Biochemist: A tryptophan in a helix stands out at this site, with an aspartate beside it. Our target is a PRC-barrel domain-containing protein from Thermotogota, possibly just one domain of it, and our binder is a nanobody.

Target: METRLRWGAKVISSDGKNLGRLTRVVVHPVNNEVTHIVIEKGMFNRKAKLVPINSIYFAAPDEIRLRVKASEVEKLQDFEEIYFITGEGAEGRVTPVYWLRPVGDYAELYPLPSFSVSSNISEDSTAIEPGALIITAEDKEAGRVRSILLDETGHITHLVIEISSQGKKKEKLLPIDWVTEIEQSSVKVSASYIMLEKLPDKDE

Starting nanobody: QVQLQESGGGLVQPGGSLRLSCAASGTTFPIKFLGWYRQAPGKERELVASISIGGSAIYAESVEGRFTISRDNVKNTLYLQMNSLKPEDTAMYYCRDLRYNSWGQGTQVTVSS

Co-folded model of the target and the binder:
């Protein structure tokens, strides 16, 4: 049994409500396990939700159906949170701006107010962006990732990639064994461009 | 820092065979992805074959059926068995750690009558 996660697919709750579109896939790159998807509704980016992969009822190329209601999705963790960074009381990793002020015979660093954005995924995970670049073994750009195929345990079996072949855009089935590194905006592979062109077409 | 050292190159007649080796040092862990590249005079460096830690291999069309890539994860060593060599296989052959962009110094393979 094979699940296909295509960036841009419409995501529908169990009660039939449109929750937006798939915008990121969260992967543990070491074992190639997909743990979550990120969905966003609207252009103002106010409701990017982190949805566990086990909430998917089924996935077709243009549509993902969840087994949970829209109200349950609203309670899920946001993909990103904004932290206001002040001298005290703000949650954040590092204050990016300081100034010195005198304290007796010495000076202390005092942070200025600022903010940061952090994701709510684990440090060991990567949220793959739409259209992540395929980088060949010869360090050249070859195409972009369009969808991910999973087995029944949630592990990636293939990437569906879009490359130019003979002047036309074609989708190819790239085995996960060829993937050397997965990053937010790029995927490196152990194959040359010519080898990618020889992969089977997704629709063949 | 991983260091890679190729060996096994040389002069061979067309139809002959060579076995290249690439020894990795500077790490105790098996390198996840290794590859052989070659560069002929006046040409860009090209991928010949690559192999994952699990033994999954891919080959350039020009060498498929003639070359075999393999690895010994205990010794952290990469091999390229080259059979049925042709003059167009003449090149400097390089070993690469594909994740960290580490290269060996190269070993020359020359195929001529």
């Amino acid at each position: 049994m094979e699940t296909r996660l295509r960036w841009g697919a419409k995501v529908i709750s169990s009660d039939g409500k449109n929750l937006g579109r798939l915008t990121r896939v969260v992967v543990h790159p070491v074992n190639n396990e997909v743990t979550h998807i990120v969905i966003e509704k609207g252009m103002f980016n106010r409701k990017a939700k982190l949805v566990p992969i086990n909430s998917i009822y089924f996935a077709a190329p243009d549509e993902i159906r969840l087994r949970v209601k829209a109200s349950e999705v609203e309670k899920l963790q946001d993909f990103e949170e904004i932290y206001f960074i002040t001298g005290e009381g703000a949650e954040g990793r590092v204050t990016p701006v300081y100034w010195l002020r005198p304290v007796g015979d010495y000076a202390e660093l005092y942070p200025l107010p600022s903010f940061s954005v952090s994701s709510n995924i684990s440090e060991d995970s990567t949220a793959i962006e739409p259209g992540a670049l395929i980088i060949t073994a010869e360090d050249k750009e070859a195409g972009r990732v369009r969808s991910i195929l999973l087995d029944e345990t949630g592990h990636i079996t293939h990437l569906v990639i879009e490359i130019s072949s003979q002047g036309k855009k074609k989708e190819k089935l790239l085995p996960i064994d060829w993937v050397t590194e997965i990053e937010q905006s790029s995927v490196k592979v152990s194959a040359s461009y010519i080898m990618l062109e020889k992969l089977p077409d997704k629709d063949e | 820092q991983v260091q890679l050292q190729e060996s096994g190159g040389g002069l061979v007649q067309p139809g002959g065979s060579l076995r290249l080796s690439c020894a990795a040092s500077g790490t105790t862990f098996p390198i996840k992805f290794l590859g052989w590249y070659r560069q002929a005079p006046g040409k860009e460096r090209e991928l010949v074959a690559s192999i994952s830690i699990g033994g999954s291999a891919i080959y350039a069309e020009s060498v498929e059926g003639r070359f075999t890539i393999s690895r010994d994860n205990v010794k952290n060593t990469l091999y390229l068995q080259m059979n049925s060599l042709k003059p167009e296989d003449t090149a400097m052959y390089y070993c690469r750690d594909l994740r960290y962009n580490s290269w060996g110094q190269g070993t020359q393979v020359t195929v001529s009558s």

How does the pair fit together?

Structural biologist: All structures and binding effects here are computed, with nothing measured. Numbering runs sequentially along each chain, without an antibody scheme. The nanobody's CDR2 lies against the target's tryptophan, Trp178, and Met195. Its framework Tyr37, Glu44 and Leu47 meet the target loop from Ala137 to Lys140, and its Glu61 pairs with target Lys198. Each trial is compared with the reference, the leading design at that point.

Biochemist: Substitutions are all in the nanobody. Is p.Ser50Tyr/p.Arg96Ser/p.Arg99His a gain or a loss for binding?

Structural biologist: Seemingly a large loss, as predicted. In the reference, CDR2's Ser50 hydrogen-bonds to the target's Ser190 backbone. In CDR3, Arg96 bonds to the target's Ala137 backbone and forms a salt bridge with Asp139, while Arg99 grazes Thr180 and Glu181. The variant has no dependable placement, and the blame cannot be divided.

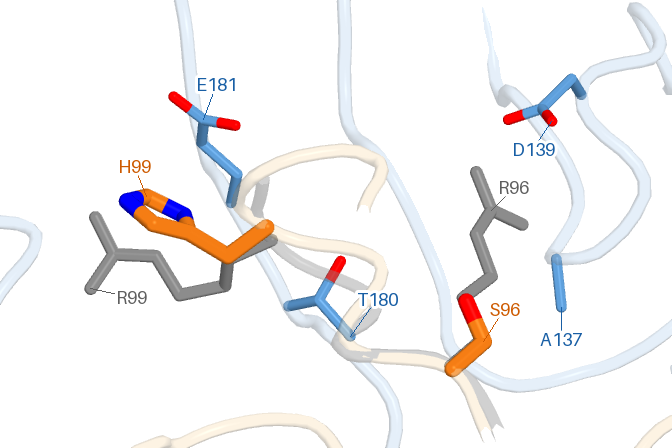
The p.Arg96Ser and p.Arg99His substitutions overlaid on the earlier pose near target Ala137, Asp139, Thr180 and Glu181, with old side chains gray, new ones orange and target residues blue. The close-ups each come from a single predicted structure, whose polar contacts are dashed; only those that persist from model to model count as bonds in the text.

Biochemist: Quick check on p.Leu98Ile: gain, loss or wash?

Structural biologist: A predicted gain, and it becomes the reference. In CDR3, Leu98 rests against target Ser190. Ile98 instead meets Ala137 and makes a backbone hydrogen bond to Lys188. Branching nearer the main chain may seat the loop better while keeping it hydrophobic.

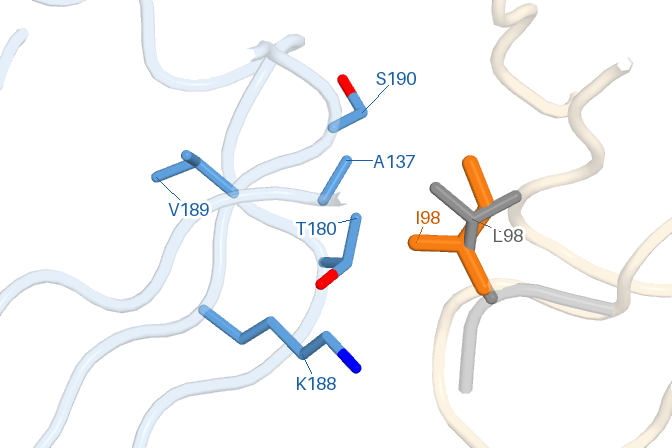
The p.Leu98Ile substitution beside target Ala137, Lys188 and Ser190.

Biochemist: What is p.Arg96Asn likely to do to binding?

Structural biologist: Diminish it sharply, by the prediction, leaving no reliable pose. Arg96 sits close to the target's positive Lys188, but its links to Ala137 and Asp139 seem to outweigh any repulsion. Asparagine is shorter and cannot form the salt bridge.

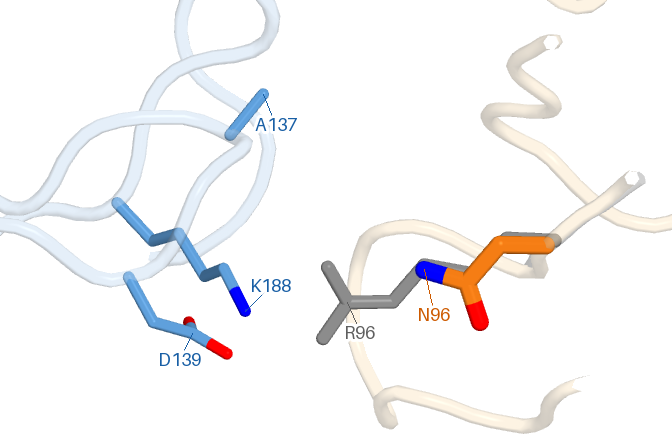
The p.Arg96Asn substitution with target Ala137, Asp139 and Lys188.

Biochemist: Could p.Ile98Asn cost the binder some of its grip?

Structural biologist: Yes, the modelled grip loosens greatly, and the arrangement becomes uncertain. Asparagine could in principle keep the backbone bond to target Lys188, so I suspect that a polar amide poorly replaces the hydrocarbon against Ala137.

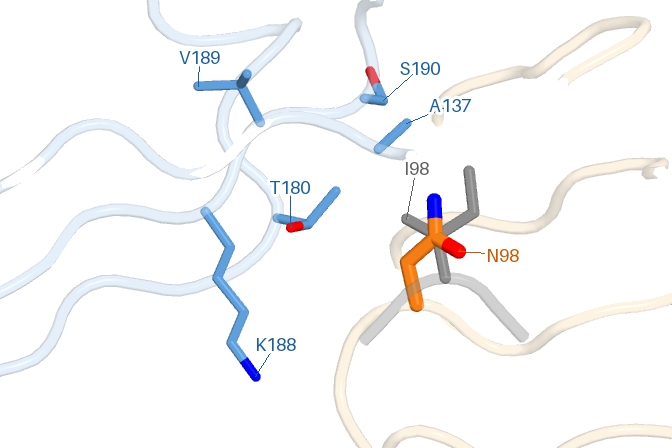
The p.Ile98Asn substitution near target Ala137, Lys188 and Ser190.

Biochemist: Does p.Ser50Thr weaken or strengthen binding?

Structural biologist: It weakens predicted binding severely, with no convincing pose. Ser50 both touches target Ser190 and bonds to its backbone. Threonine keeps the hydroxyl, so its extra methyl group may simply have no room.

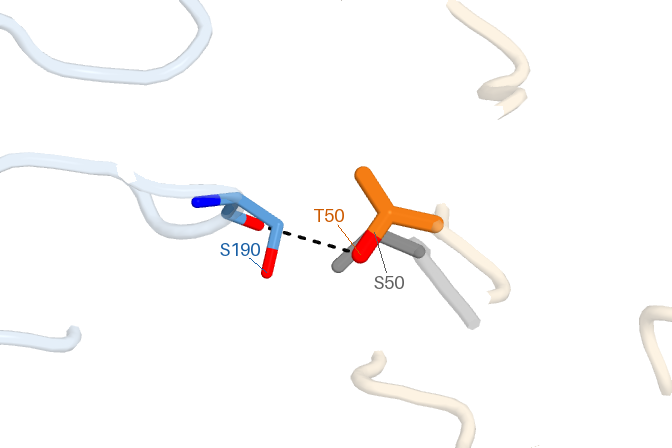
The p.Ser50Thr substitution next to target Ser190.

Biochemist: Which describes p.Phe33Met/p.Ser52Asp/p.Tyr59Phe: a stronger binder than the reference, or a weaker one?

Structural biologist: A much weaker one computationally, with no settled position. CDR1's Phe33 covers target Val179 and Thr180, while CDR2's Ser52 and Tyr59 skim Asp177 and Met195, respectively. Losing the ring at 33 could hurt, as could placing an acid beside Asp177, but neither is isolated.

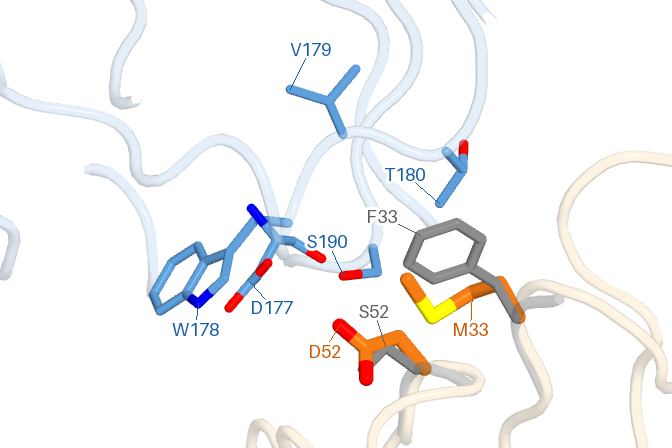
The p.Phe33Met and p.Ser52Asp substitutions overlaid on the earlier pose near target Asp177, Val179 and Thr180.

Biochemist: Would you call p.Ser56Asn/p.Ile58Val/p.Tyr59Leu a gain or a loss?

Structural biologist: The prediction suggests a loss. These CDR2 positions keep their target partners: 56 brushes Asp177, 58 lies against Trp178 and Met195, and 59 brushes Met195. The contacts don't explain the decline.

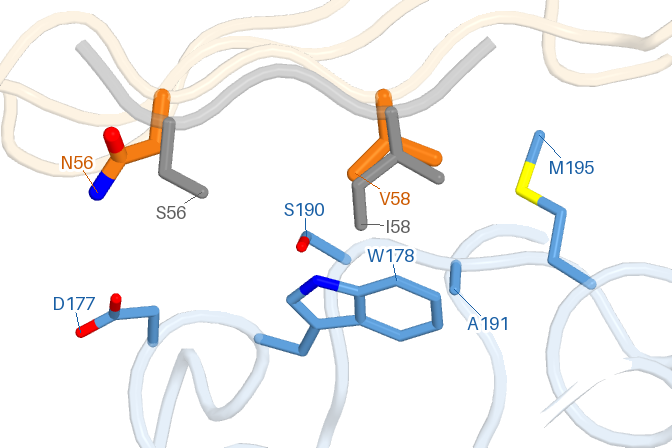
The p.Ser56Asn and p.Ile58Val substitutions with target Asp177, Trp178 and Met195.

Biochemist: And p.Phe33Tyr/p.Ser50Tyr/p.Arg96Lys: gain, loss or wash?

Structural biologist: A large predicted loss, without a trustworthy pose. Tyr33 adds a hydroxyl to the ring facing target Val179 and Thr180, and Lys96 keeps the charge for Asp139 but has less reach. Tyr50 is bulky where even threonine fares badly, so it could account for the result, leaving the other two untested individually.

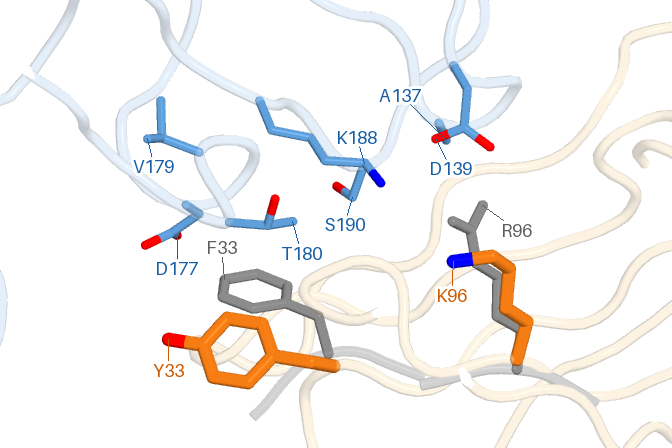
The p.Phe33Tyr and p.Arg96Lys substitutions overlaid on the earlier pose near target Ala137, Asp139, Val179 and Thr180.

Biochemist: What is p.Arg99His likely to do by itself?

Structural biologist: Greatly diminish predicted binding, with the placement left in doubt. Arg99 leans on Thr180 in a target strand, near the acidic Glu181. Histidine is shorter and mostly uncharged, so length or charge may matter. This substitution could also have contributed to the first trial's loss.

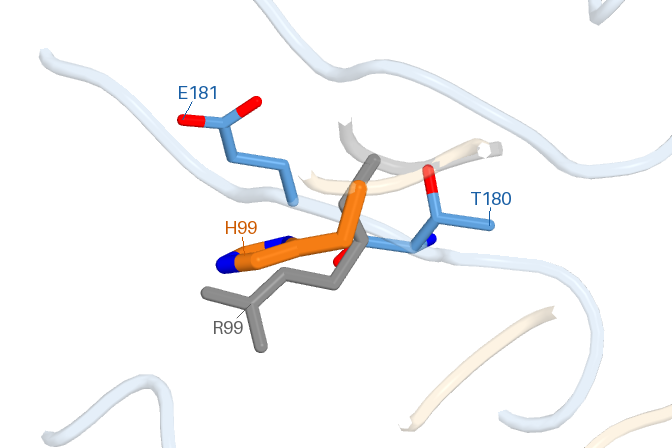
The p.Arg99His substitution beside target Thr180 and Glu181.

Biochemist: Could p.Tyr59Arg cost any grip?

Structural biologist: No, the computed grip stays about as before, and the reference stands. Either side chain only grazes target Met195, which probably explains why such different chemistry is tolerated.

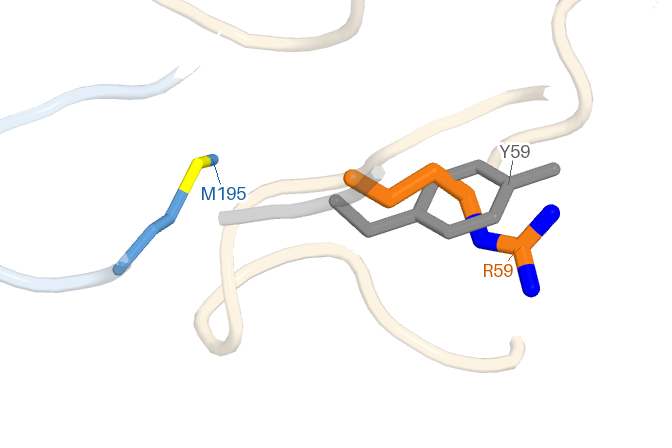
The p.Tyr59Arg substitution near target Met195.

Biochemist: Does p.Ile58Pro weaken or strengthen binding?

Structural biologist: It strengthens predicted binding and joins Ile98 in the new reference. Like isoleucine, proline nestles against target Trp178 and Met195, and nanobody Ser56 now hydrogen-bonds to Trp178. Proline restricts the backbone and often sits well against aromatic rings, so it may shape CDR2 favorably. Meanwhile, Ile98 loses its bond to target Lys188, and Arg96 is no longer close to that like charge.

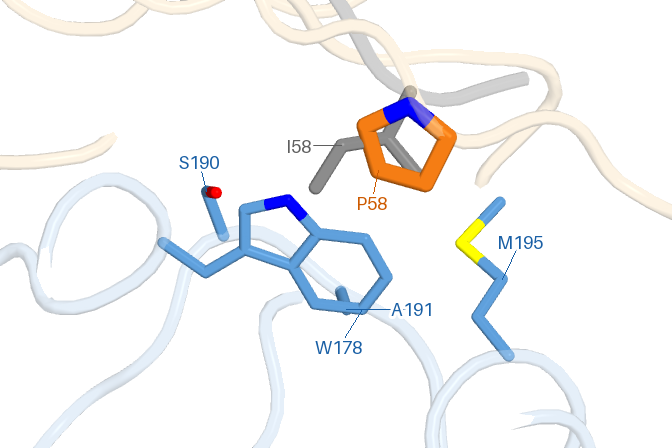
The p.Ile58Pro substitution against target Trp178 and Met195.

Biochemist: Is p.Ser52Asn/p.Arg99Lys/p.Tyr100Asp a stronger binder or a weaker one?

Structural biologist: A stronger one in the prediction, so all three enter the reference. Where Ser52 only skims target Asp177, Asn52 hydrogen-bonds to its side chain and backbone. Lys99 brushes Thr180 as arginine does, and CDR3's position 100 has no lasting target contact either way. Nanobody Phe33 gains contact with Trp178, while Ser50 stops pressing against Ser190 but keeps its hydrogen bond. Asn52 offers the most visible explanation, though no variant isolates it.

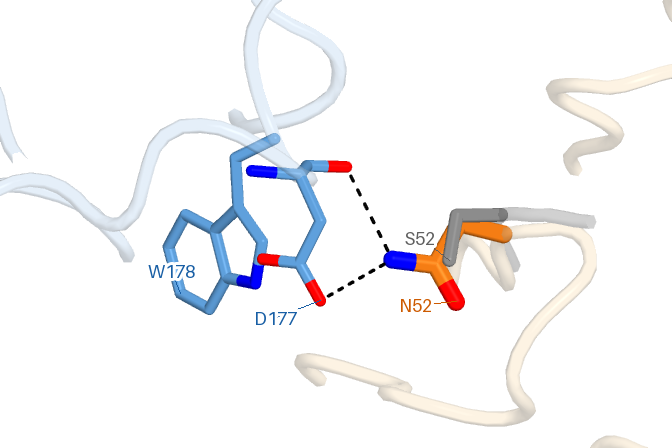
The p.Ser52Asn substitution with target Asp177 and Trp178.

Biochemist: In your view, is p.Lys99Asn a gain or a loss?

Structural biologist: Seemingly a loss in modelled binding. Asn99 touches target Thr180 more fully than lysine and bonds to its backbone, and Ser50 presses against Ser190 again. However, Asn52 loses its bond to the Asp177 side chain, so added local contact may come at a cost elsewhere. Taken with histidine's result, this suggests that 99 prefers a long, positive side chain.

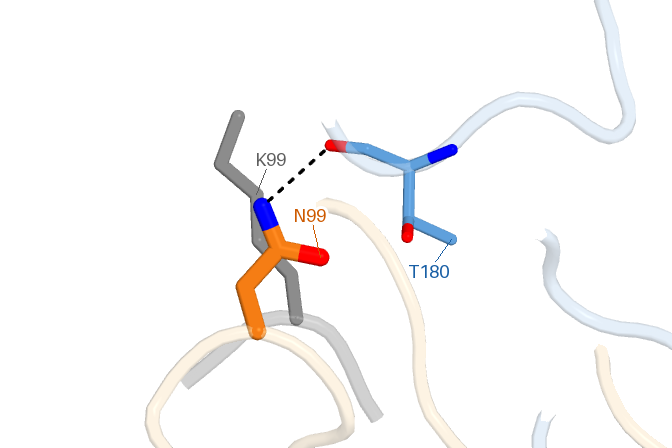
The p.Lys99Asn substitution next to target Thr180.

Biochemist: How about p.Ser50Asp: gain, loss or wash?

Structural biologist: A heavy predicted loss, with no credible pose. Aspartate replaces the hydroxyl that bonds to the target's Ser190 backbone with a larger, charged group. As with threonine, crowding is plausible, and burying a charge could add to the cost.

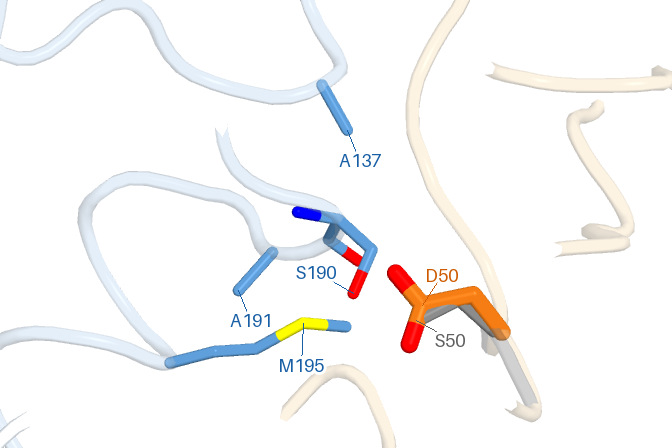
The p.Ser50Asp substitution overlaid on the earlier pose near target Ala137, Ser190, Ala191 and Met195.

Biochemist: What is p.Arg96Tyr likely to do?

Structural biologist: Cut predicted binding drastically, leaving the pose unresolved. Tyrosine has more reach than asparagine but likewise lacks a positive charge. Neither seems able to replace a guanidinium group that engages target Asp139 and the Ala137 backbone together.

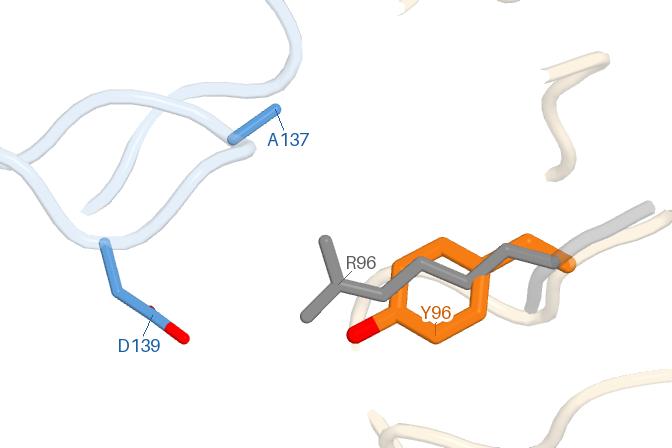
The p.Arg96Tyr substitution with target Ala137 and Asp139.

Biochemist: Could p.Phe33Gln cost the binder some grip?

Structural biologist: Yes, the expected grip loosens greatly, and no pose is dependable. In this reference, Phe33 spans target Asp177, Trp178, Val179, Thr180 and Ser190. A flexible, polar glutamine presumably cannot cover that surface as a flat hydrophobic ring does.

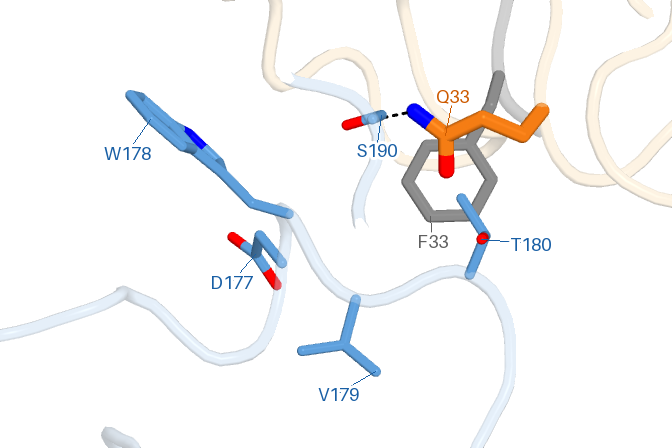
The p.Phe33Gln substitution near target Asp177, Trp178, Val179, Thr180 and Ser190.

Biochemist: Which design comes out best overall?

Structural biologist: The one carrying p.Ser52Asn/p.Ile58Pro/p.Leu98Ile/p.Arg99Lys/p.Tyr100Asp. Its predicted binding is far better than the starting design's, and its interface is modelled with confidence.

Final nanobody: QVQLQESGGGLVQPGGSLRLSCAASGTTFPIKFLGWYRQAPGKERELVASINIGGSAPYAESVEGRFTISRDNVKNTLYLQMNSLKPEDTAMYYCRDIKDNSWGQGTQVTVSS

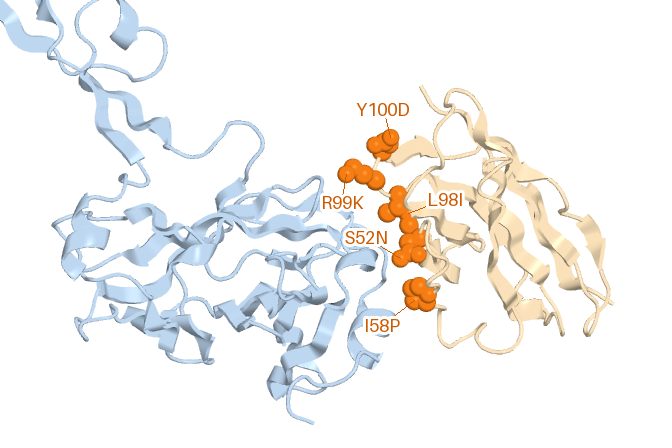
The whole final complex, with the target pale blue, the nanobody pale orange and side chains that differ from the start as orange spheres.

Biochemist: So what does this target want from a binder?

Structural biologist: The predictions favor hydrophobic cover around target Trp178, from the nanobody's Phe33 and Pro58, with Asn52 and Ser56 supplying hydrogen bonds to Asp177 and Trp178. They favor arginine at 96 for the target's Ala137 and Asp139, a small serine at 50 for the Ser190 backbone, isoleucine at 98, which ends up against Ser190, and arginine or lysine at 99.

The framework contributes too, though no trial varies it. Its Tyr37 and Leu47 hold target Ala137 and Glu138, Glu44 pairs with Lys140, and Glu64 now makes the salt bridge to Lys198, with Glu61 alongside.

Position 59 appears tolerant. The predictions argue against enlarging 50, removing the charge at 96, putting a polar amide at 33 or 98, or shortening 99 to histidine or asparagine.